# Side-chain swaps in a minibinder for an archaeal acetyltransferase

Target, ribosomal-protein-alanine N-acetyltransferase from a Thermoprotei archaeon: MLSPLMLCSTVFKKVILFKYIAPSRYLVEPIVRTVHERDIDDIYEIEVKCFPRDAYPKGLLSYYLMLSKDTSFVIEVDSKVVGYIIILIRWRKLGHVLSLAVDPQYRGKGYGRFLLREAIKRVSREHGVEVFRLEVRASNIPAIKLYKSLGFQYGLLRPGYYQDGEACYVMFLRKYI

Starting binder, 74 residues: MSFKEYAEFALRQAKKESKESVIAEIEQLISALEDDPDLAEIVEILREGLKEGSKEGKAKALMEAEERILEKYE

Predicted complex (target, then binder):
Amino acid sequence: MLSPLMLCSTVFKKVILFKYIAPSRYLVEPIVRTVHERDIDDIYEIEVKCFPRDAYPKGLLSYYLMLSKDTSFVIEVDSKVVGYIIILIRWRKLGHVLSLAVDPQYRGKGYGRFLLREAIKRVSREHGVEVFRLEVRASNIPAIKLYKSLGFQYGLLRPGYYQDGEACYVMFLRKYI
Amino acid sequence: MSFKEYAEFALRQAKKESKESVIAEIEQLISALEDDPDLAEIVEILREGLKEGSKEGKAKALMEAEERILEKYE
């Protein structure tokens, strides 16, 4: 059916998130920007790290990124691409989130949530997208909680969807009809 | 939104697409996939879709190919 979203990348905050960390004298703020052709190698590296057995072939990843370059984004920290989201517009008003990943070395900092929220905001505003769609493993409770916190709702459960027998939730976010 | 509501929404939007737009997307996807032997079945679905006489048949082939990609990766 439809691609599962990358679950290891973006949404999990460990119990230790309440742990106080002394402030730095300065912060490197993340930057979310649209994808550019120069990003393809960096994005592919993250894709392979996050999906070592199931990564899109580079040519297919490049195709999706360039087809959707105005609606797909990277997140940069200190001028380094550390995550990406691919949103493919279908039928003018449907935004299908095909992939969302954060480099494993940069997890636990809220970058995936920030990236997803910014992408939904910009795509709905700038491209008139009315419905966003994604797929998530039914066992990935932290990712489901994140998606719900951004307004996604369950739309369909597909039992036995993945080859290992796990169910998939298809979730939808409706923006203003 | 229920899946039924989504499907009805998607169908209404798909009817607004030109046949030429659907053909172009199929051809672009074939070009992206055709050199990878692991994707030969998917390329075949797309090539058979180009032979469909109707826009709806072509669109169904494109959607099936995309579903197979999503099942195969990530």

The site combined exposed aromatic rings with basic side chains. Binder helix 1 lay against the target's Trp91, Lys93, Leu94, Val131, Arg133 and Phe172, and helix 2 against its Leu60 and Tyr63. Helix 4 ran past target Trp91 and Arg90 toward the loop spanning Asp54 to Pro57.

All structures and outcomes here came from computational prediction, and real binding may differ. Each design was compared with the working design, the best so far, initially the starting binder.

## Design 1

The swaps p.Tyr6Trp, p.Glu71Asp and p.Glu74Asp were disfavored by the calculation. In helix 1, Tyr6 had packed against target Leu94, Arg133 and Phe172 and hydrogen-bonded to Arg133. Glu71 had lacked a steady partner, while terminal Glu74 had made a backbone hydrogen bond with target Asp54. The variant could not be placed reliably. Tryptophan's bulk and missing hydroxyl may have mattered, but no swap was isolated.

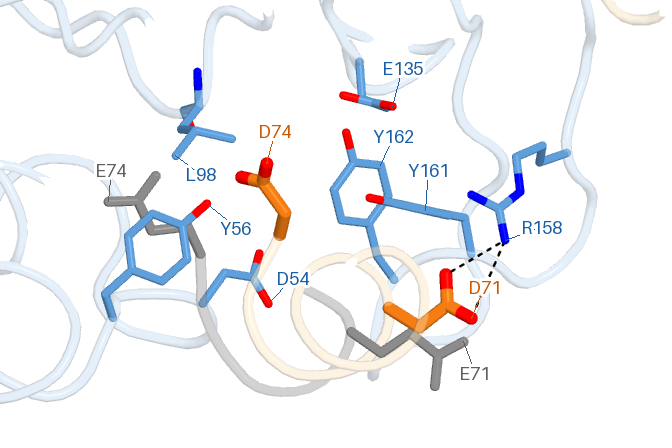
The swaps p.Glu74Asp and p.Glu71Asp (old side chains gray, new orange) near target Asp54, Tyr56 and Tyr161 (blue). Here and below, any dashes link polar atoms that lie close in one sampled model; the discussion ignores those that don't recur across predictions.

## Design 2

Predicted binding was reduced by p.Phe9His with p.Ile69Met. Phe9 in helix 1 had rested on target Lys93 and Val131, and Ile69 in helix 4 on target Tyr56 and Leu60. No dependable pose emerged. Polar histidine or flexible methionine may have covered these nonpolar surfaces less well.

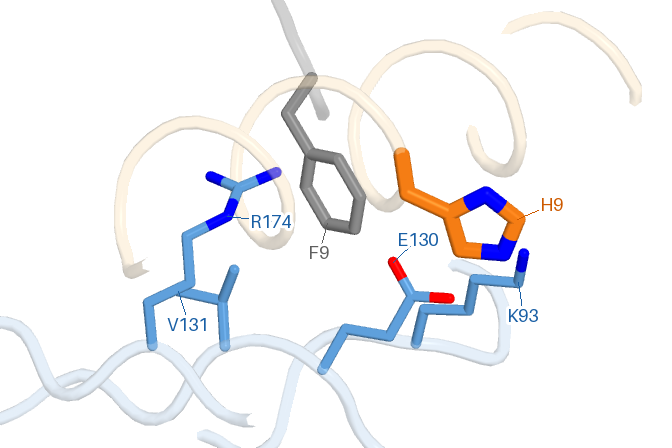
The swap p.Phe9His, laid onto the earlier pose, with target Lys93 and Val131.

## Design 3

The calculation disfavored p.Gln13Lys with p.Glu17Asp. Gln13 in helix 1 had touched target Trp91 and Lys93, while Glu17, in the following loop, had lain on Trp91 and formed a salt bridge with target Arg92. The new binding mode was uncertain. Lysine may have been repelled by this basic patch, or aspartate may have been too short.

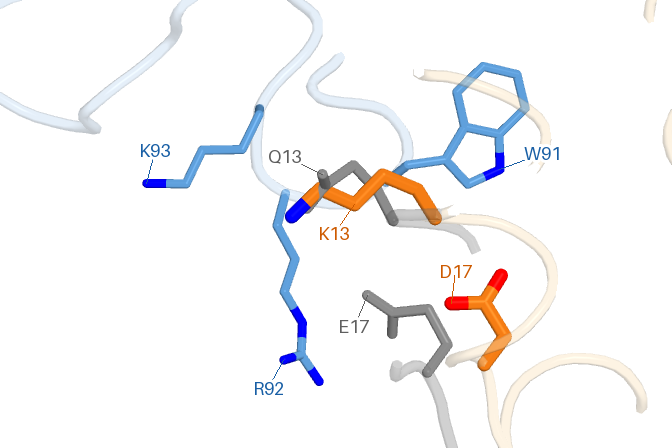
The swaps p.Gln13Lys and p.Glu17Asp beside target Trp91, Arg92 and Lys93.

## Design 4

With p.Glu74Arg, predicted binding improved. The terminal glutamate had offered only its backbone bond to target Asp54. Arginine formed a salt bridge with target Glu47, packed against Phe51 and Tyr56, and hydrogen-bonded to the backbones of Asp54 and Leu98. Its own backbone bonded to target Tyr162, and that of binder Glu71 to target Tyr161. A long, positive side chain apparently suited this acidic, aromatic pocket. This became the working design.

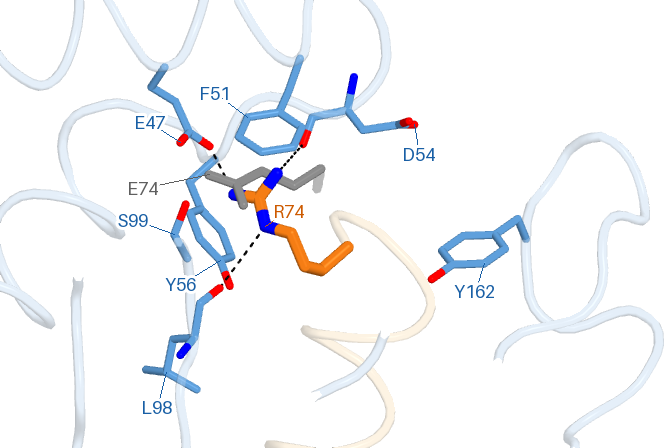
The swap p.Glu74Arg among target Glu47, Phe51, Asp54, Tyr56, Leu98 and Tyr162.

## Design 5

The pair p.Gln13Glu and p.Gln28Glu left predicted binding essentially unchanged. Residue 13 traded packing on target Trp91 for a salt bridge with target Lys93. In helix 2, residue 28 went from grazing target Tyr63 and Leu67 to packing on Tyr63. These contacts brought no net benefit, and neither swap was kept.

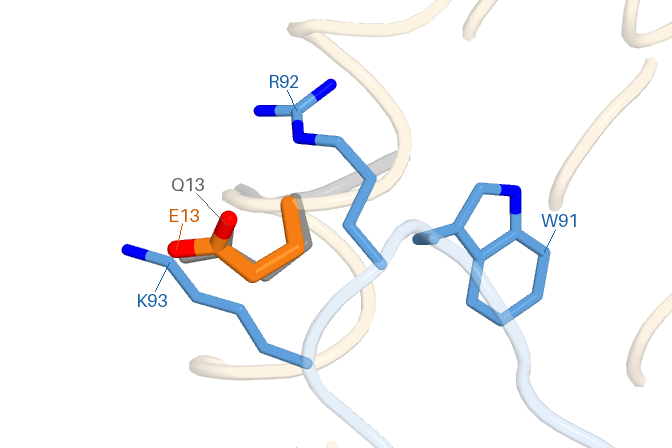
The swap p.Gln13Glu near target Trp91 and Lys93.

## Design 6

The modelled interface deteriorated with p.Leu29Trp, p.Glu66Gln, p.Tyr73Arg and p.Arg74Asn. In helix 2, Trp29 left target Tyr63 for Tyr64, Leu67 and Leu88. In helix 4, neutral Gln66 still touched target Arg90 but lost the salt bridge. Arg73 hydrogen-bonded to target Tyr56 and the Leu98 backbone, giving up tyrosine's packing on Pro57 and Leu60. Asn74 bonded only to the backbone of target Ala55. Losing the bridge to target Glu47 was a plausible cost, though not a separable one.

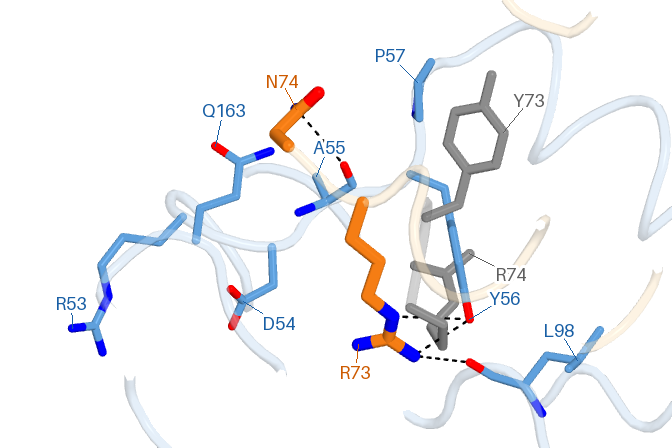
The swaps p.Arg74Asn and p.Tyr73Arg, with the old binder laid onto the new pose, near target Ala55, Tyr56 and Leu98.

## Design 7

Together, p.Glu17Asp, p.Glu71Asn and p.Arg74Leu greatly reduced predicted binding. Glu17 had packed on target Trp91, and Glu71 on target Tyr161. The model found no trustworthy placement. Leucine could supply neither arginine's charge nor its side-chain hydrogen bonds, a likely contributor, although the other swaps also altered contact residues.

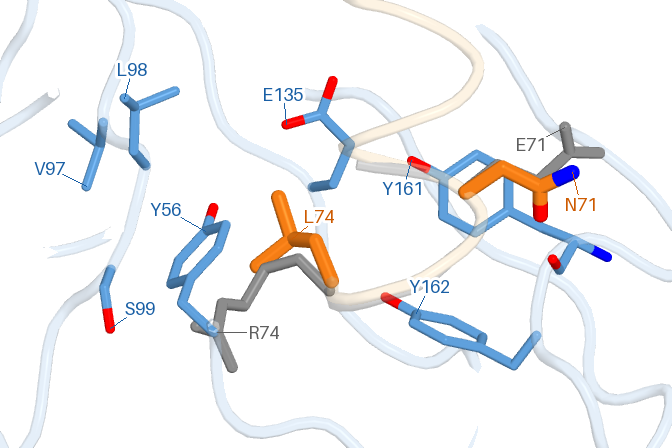
The swaps p.Arg74Leu and p.Glu71Asn near target Tyr56, Leu98, Tyr161 and Tyr162.

## Design 8

Predicted binding stayed about the same after p.Glu25Lys. This helix 2 glutamate, paired with target Arg90 in the starting model, only brushed target Tyr63 in the working design. Lysine found no lasting partner, suggesting that charge mattered little here. The swap was not retained.

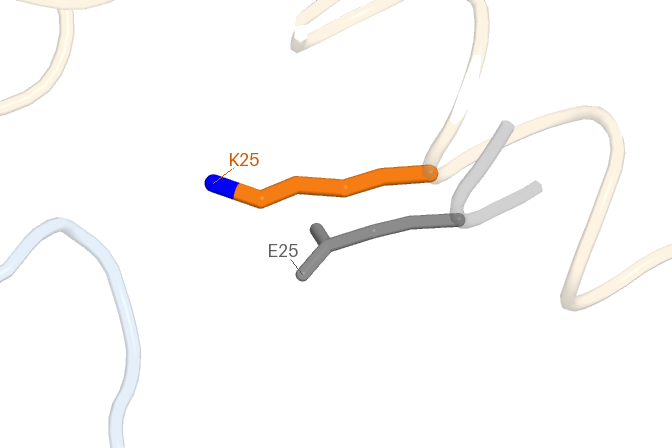
The swap p.Glu25Lys, with no target residue close enough to draw.

## Design 9

The calculation was indifferent to p.Ser2Thr with p.Gln13Glu. Near the binder's amino terminus, threonine skimmed target Gly155 and Phe172 just as serine had. Glu13 kept the contact with target Trp91 and added packing on Lys93, without a salt bridge. The working design stood.

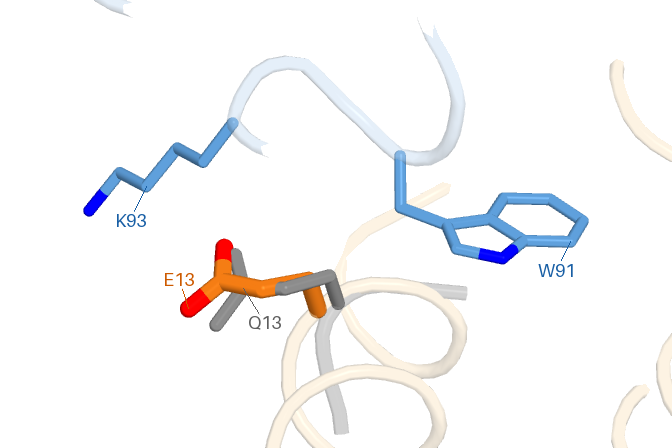
The swap p.Gln13Glu beside target Trp91 and Lys93.

## Design 10

The combination p.Ala32Gln, p.Glu67Ile and p.Arg74Glu was strongly disfavored by the calculation. Ala32 in helix 2 had sat against target Tyr63, and Glu67 in helix 4 had formed salt bridges with target Arg133 and Arg158. No reliable complex was obtained. Isoleucine could not pair with those arginines, and Glu74 returned a negative charge to an acidic pocket. Either change, or the bulkier Gln32, may have contributed.

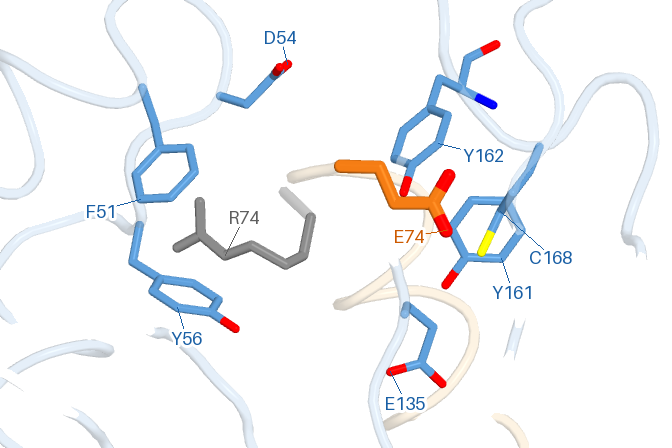
The swap p.Arg74Glu, laid onto the earlier pose, near target Phe51, Asp54 and Tyr56.

## Design 11

The swap p.Lys15Leu made no appreciable difference to predicted binding. Neither side chain at this helix 1 position held a steady target contact. Shifts elsewhere, including binder Ile69 leaving target Tyr64, had no net effect, and Lys15 remained.

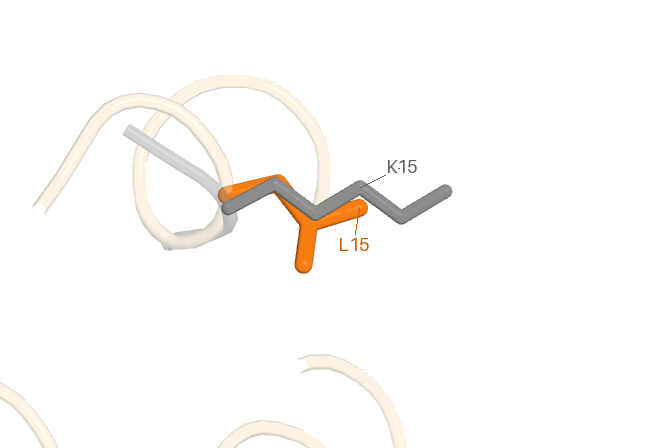
The swap p.Lys15Leu, with no target residue within drawing range.

## Design 12

Introducing p.Leu33Gln and p.Glu67Tyr reduced predicted binding. At the end of helix 2, glutamine still met target Leu60, though with a more polar side chain. Tyr67 made only glancing contact with target Arg133, Arg158 and Tyr161. Losing glutamate's salt bridges probably outweighed any relief from its closeness to target Glu135, but the swaps were not tested separately.

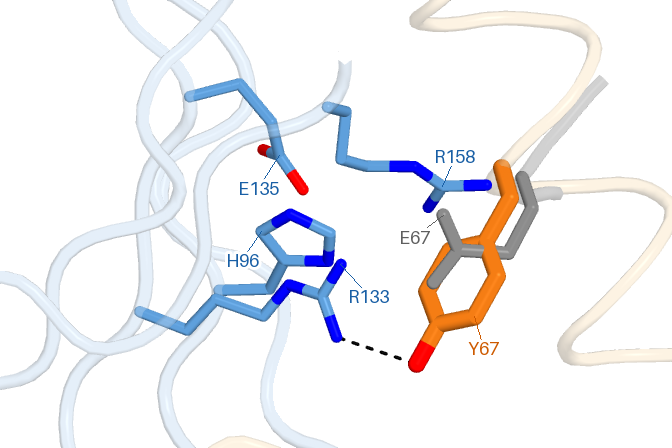
The swap p.Glu67Tyr near target Arg133, Glu135 and Arg158.

## Design 13

The calculation favored p.Gln13Glu, p.Lys19Glu and p.Glu34Lys, and all were carried forward. Glu13 again left target Trp91 for a salt bridge with Lys93. Residue 19 in helix 2 and loop residue 34 had no stable target contacts before or after. Because the same bridge had appeared in design 5 without benefit, the contacts did not fully explain the gain.

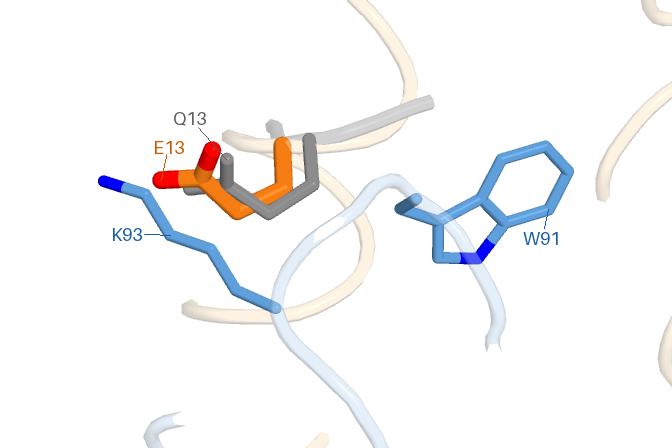
The swap p.Gln13Glu with target Trp91 and Lys93.

## Design 14

The modelled interface improved with p.Ala7Gln and p.Ala59Val, giving a new working design. Position 7 in helix 1 remained without a partner, and Val59 in helix 4 lost alanine's contact with target Trp91. Binder Arg74 regained a hydrogen bond to the target Leu98 backbone, lost in design 13, while binder Leu70 ceased packing on that residue. Any benefit was presumably indirect.

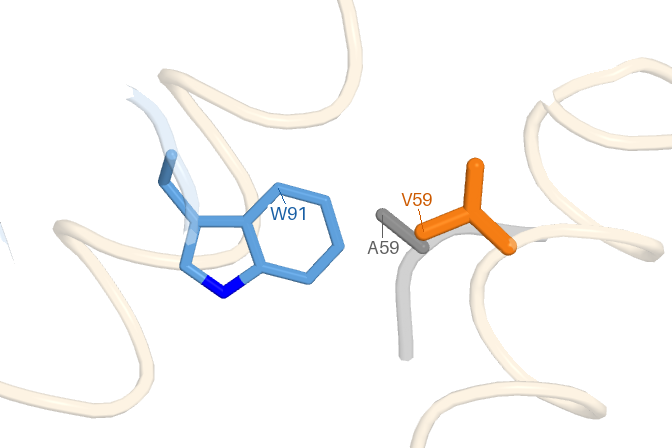
The swap p.Ala59Val near target Trp91.

## Design 15

Predicted binding improved with p.Ser2Thr and p.Leu33Ile, and both entered the working design. Thr2 lightly touched target Phe172 as well as Gly155, while Ile33 preserved leucine's nonpolar packing on target Leu60. Such similar contacts offered no clear explanation, and Thr2 had brought no evident gain in design 9.

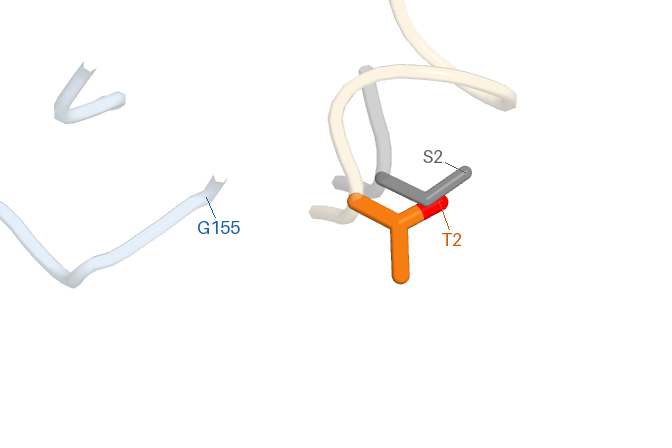
The swap p.Ser2Thr beside target Gly155.

## Design 16

The set p.Glu25Lys, p.Asp36Asn, p.Lys55Leu and p.Leu62Phe was favored by the calculation and kept. Glu25, by then paired again with target Arg90, gave way to a lysine lying on target Trp91. In helix 4, Phe62 packed on Trp91, which leucine had only grazed. Loop residue 36 still skimmed target Pro57, and residue 55 in helix 4 had no steady partner. Binder Gln28 gained packing on target Tyr63, while binder Ile33 and Ile69 left target Leu60. Fuller coverage of Trp91 may have helped, but no single swap could be credited.

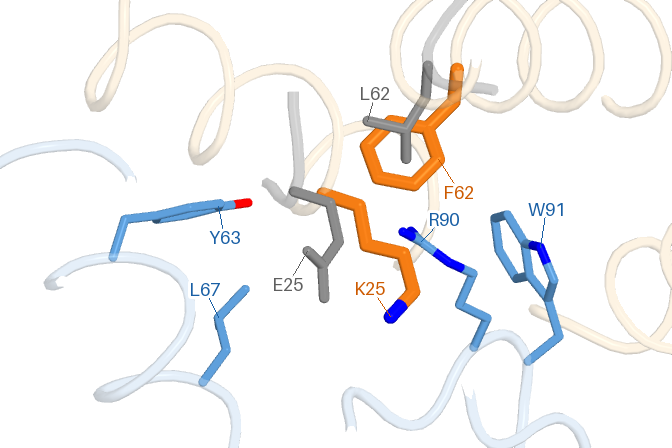
The swaps p.Glu25Lys and p.Leu62Phe near target Tyr63, Arg90 and Trp91.

## What the predictions favored

Design 16 was the best overall, combining the swaps of designs 4 and 13 through 16. Its interface was confidently modelled, and its predicted binding far exceeded that of the start.

Final binder: MTFKEYQEFALREAKKESEESVIAKIEQLISAIKDNPDLAEIVEILREGLKEGSLEGKVKAFMEAEERILEKYR

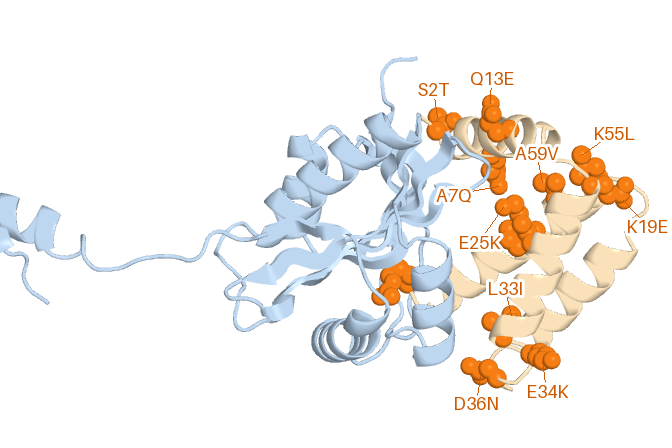
The final complex, with the target pale blue, the binder pale orange and side chains differing from the start as orange spheres.

The clearest preference was for arginine at binder position 74, reaching target Glu47 and packing against Phe51 and Tyr56. It was the only swap to improve predicted binding alone.

Other preferences rested on grouped swaps or persistent contacts. The favored binder presented glutamates to basic target residues: Glu67 to Arg133 and Arg158, Glu66 to Arg90, Glu17 to Arg92 and, with less certain value, Glu13 to Lys93. Its aromatic Phe3, Tyr6 and Phe9 covered the target surface around Leu94, Val131 and Phe172, and its Tyr73 covered target Tyr56, Pro57 and Leu60. Binder Phe62 and Met63 gave target Trp91 nonpolar partners, as Leu29 and Ala32 did for target Tyr63.

The predictions argued against acidic, short or purely nonpolar residues at binder position 74. More tentatively, they disfavored removing the charge at 66 or 67, shortening Glu17, placing lysine at 13, or replacing the rings at 6, 9 and 73.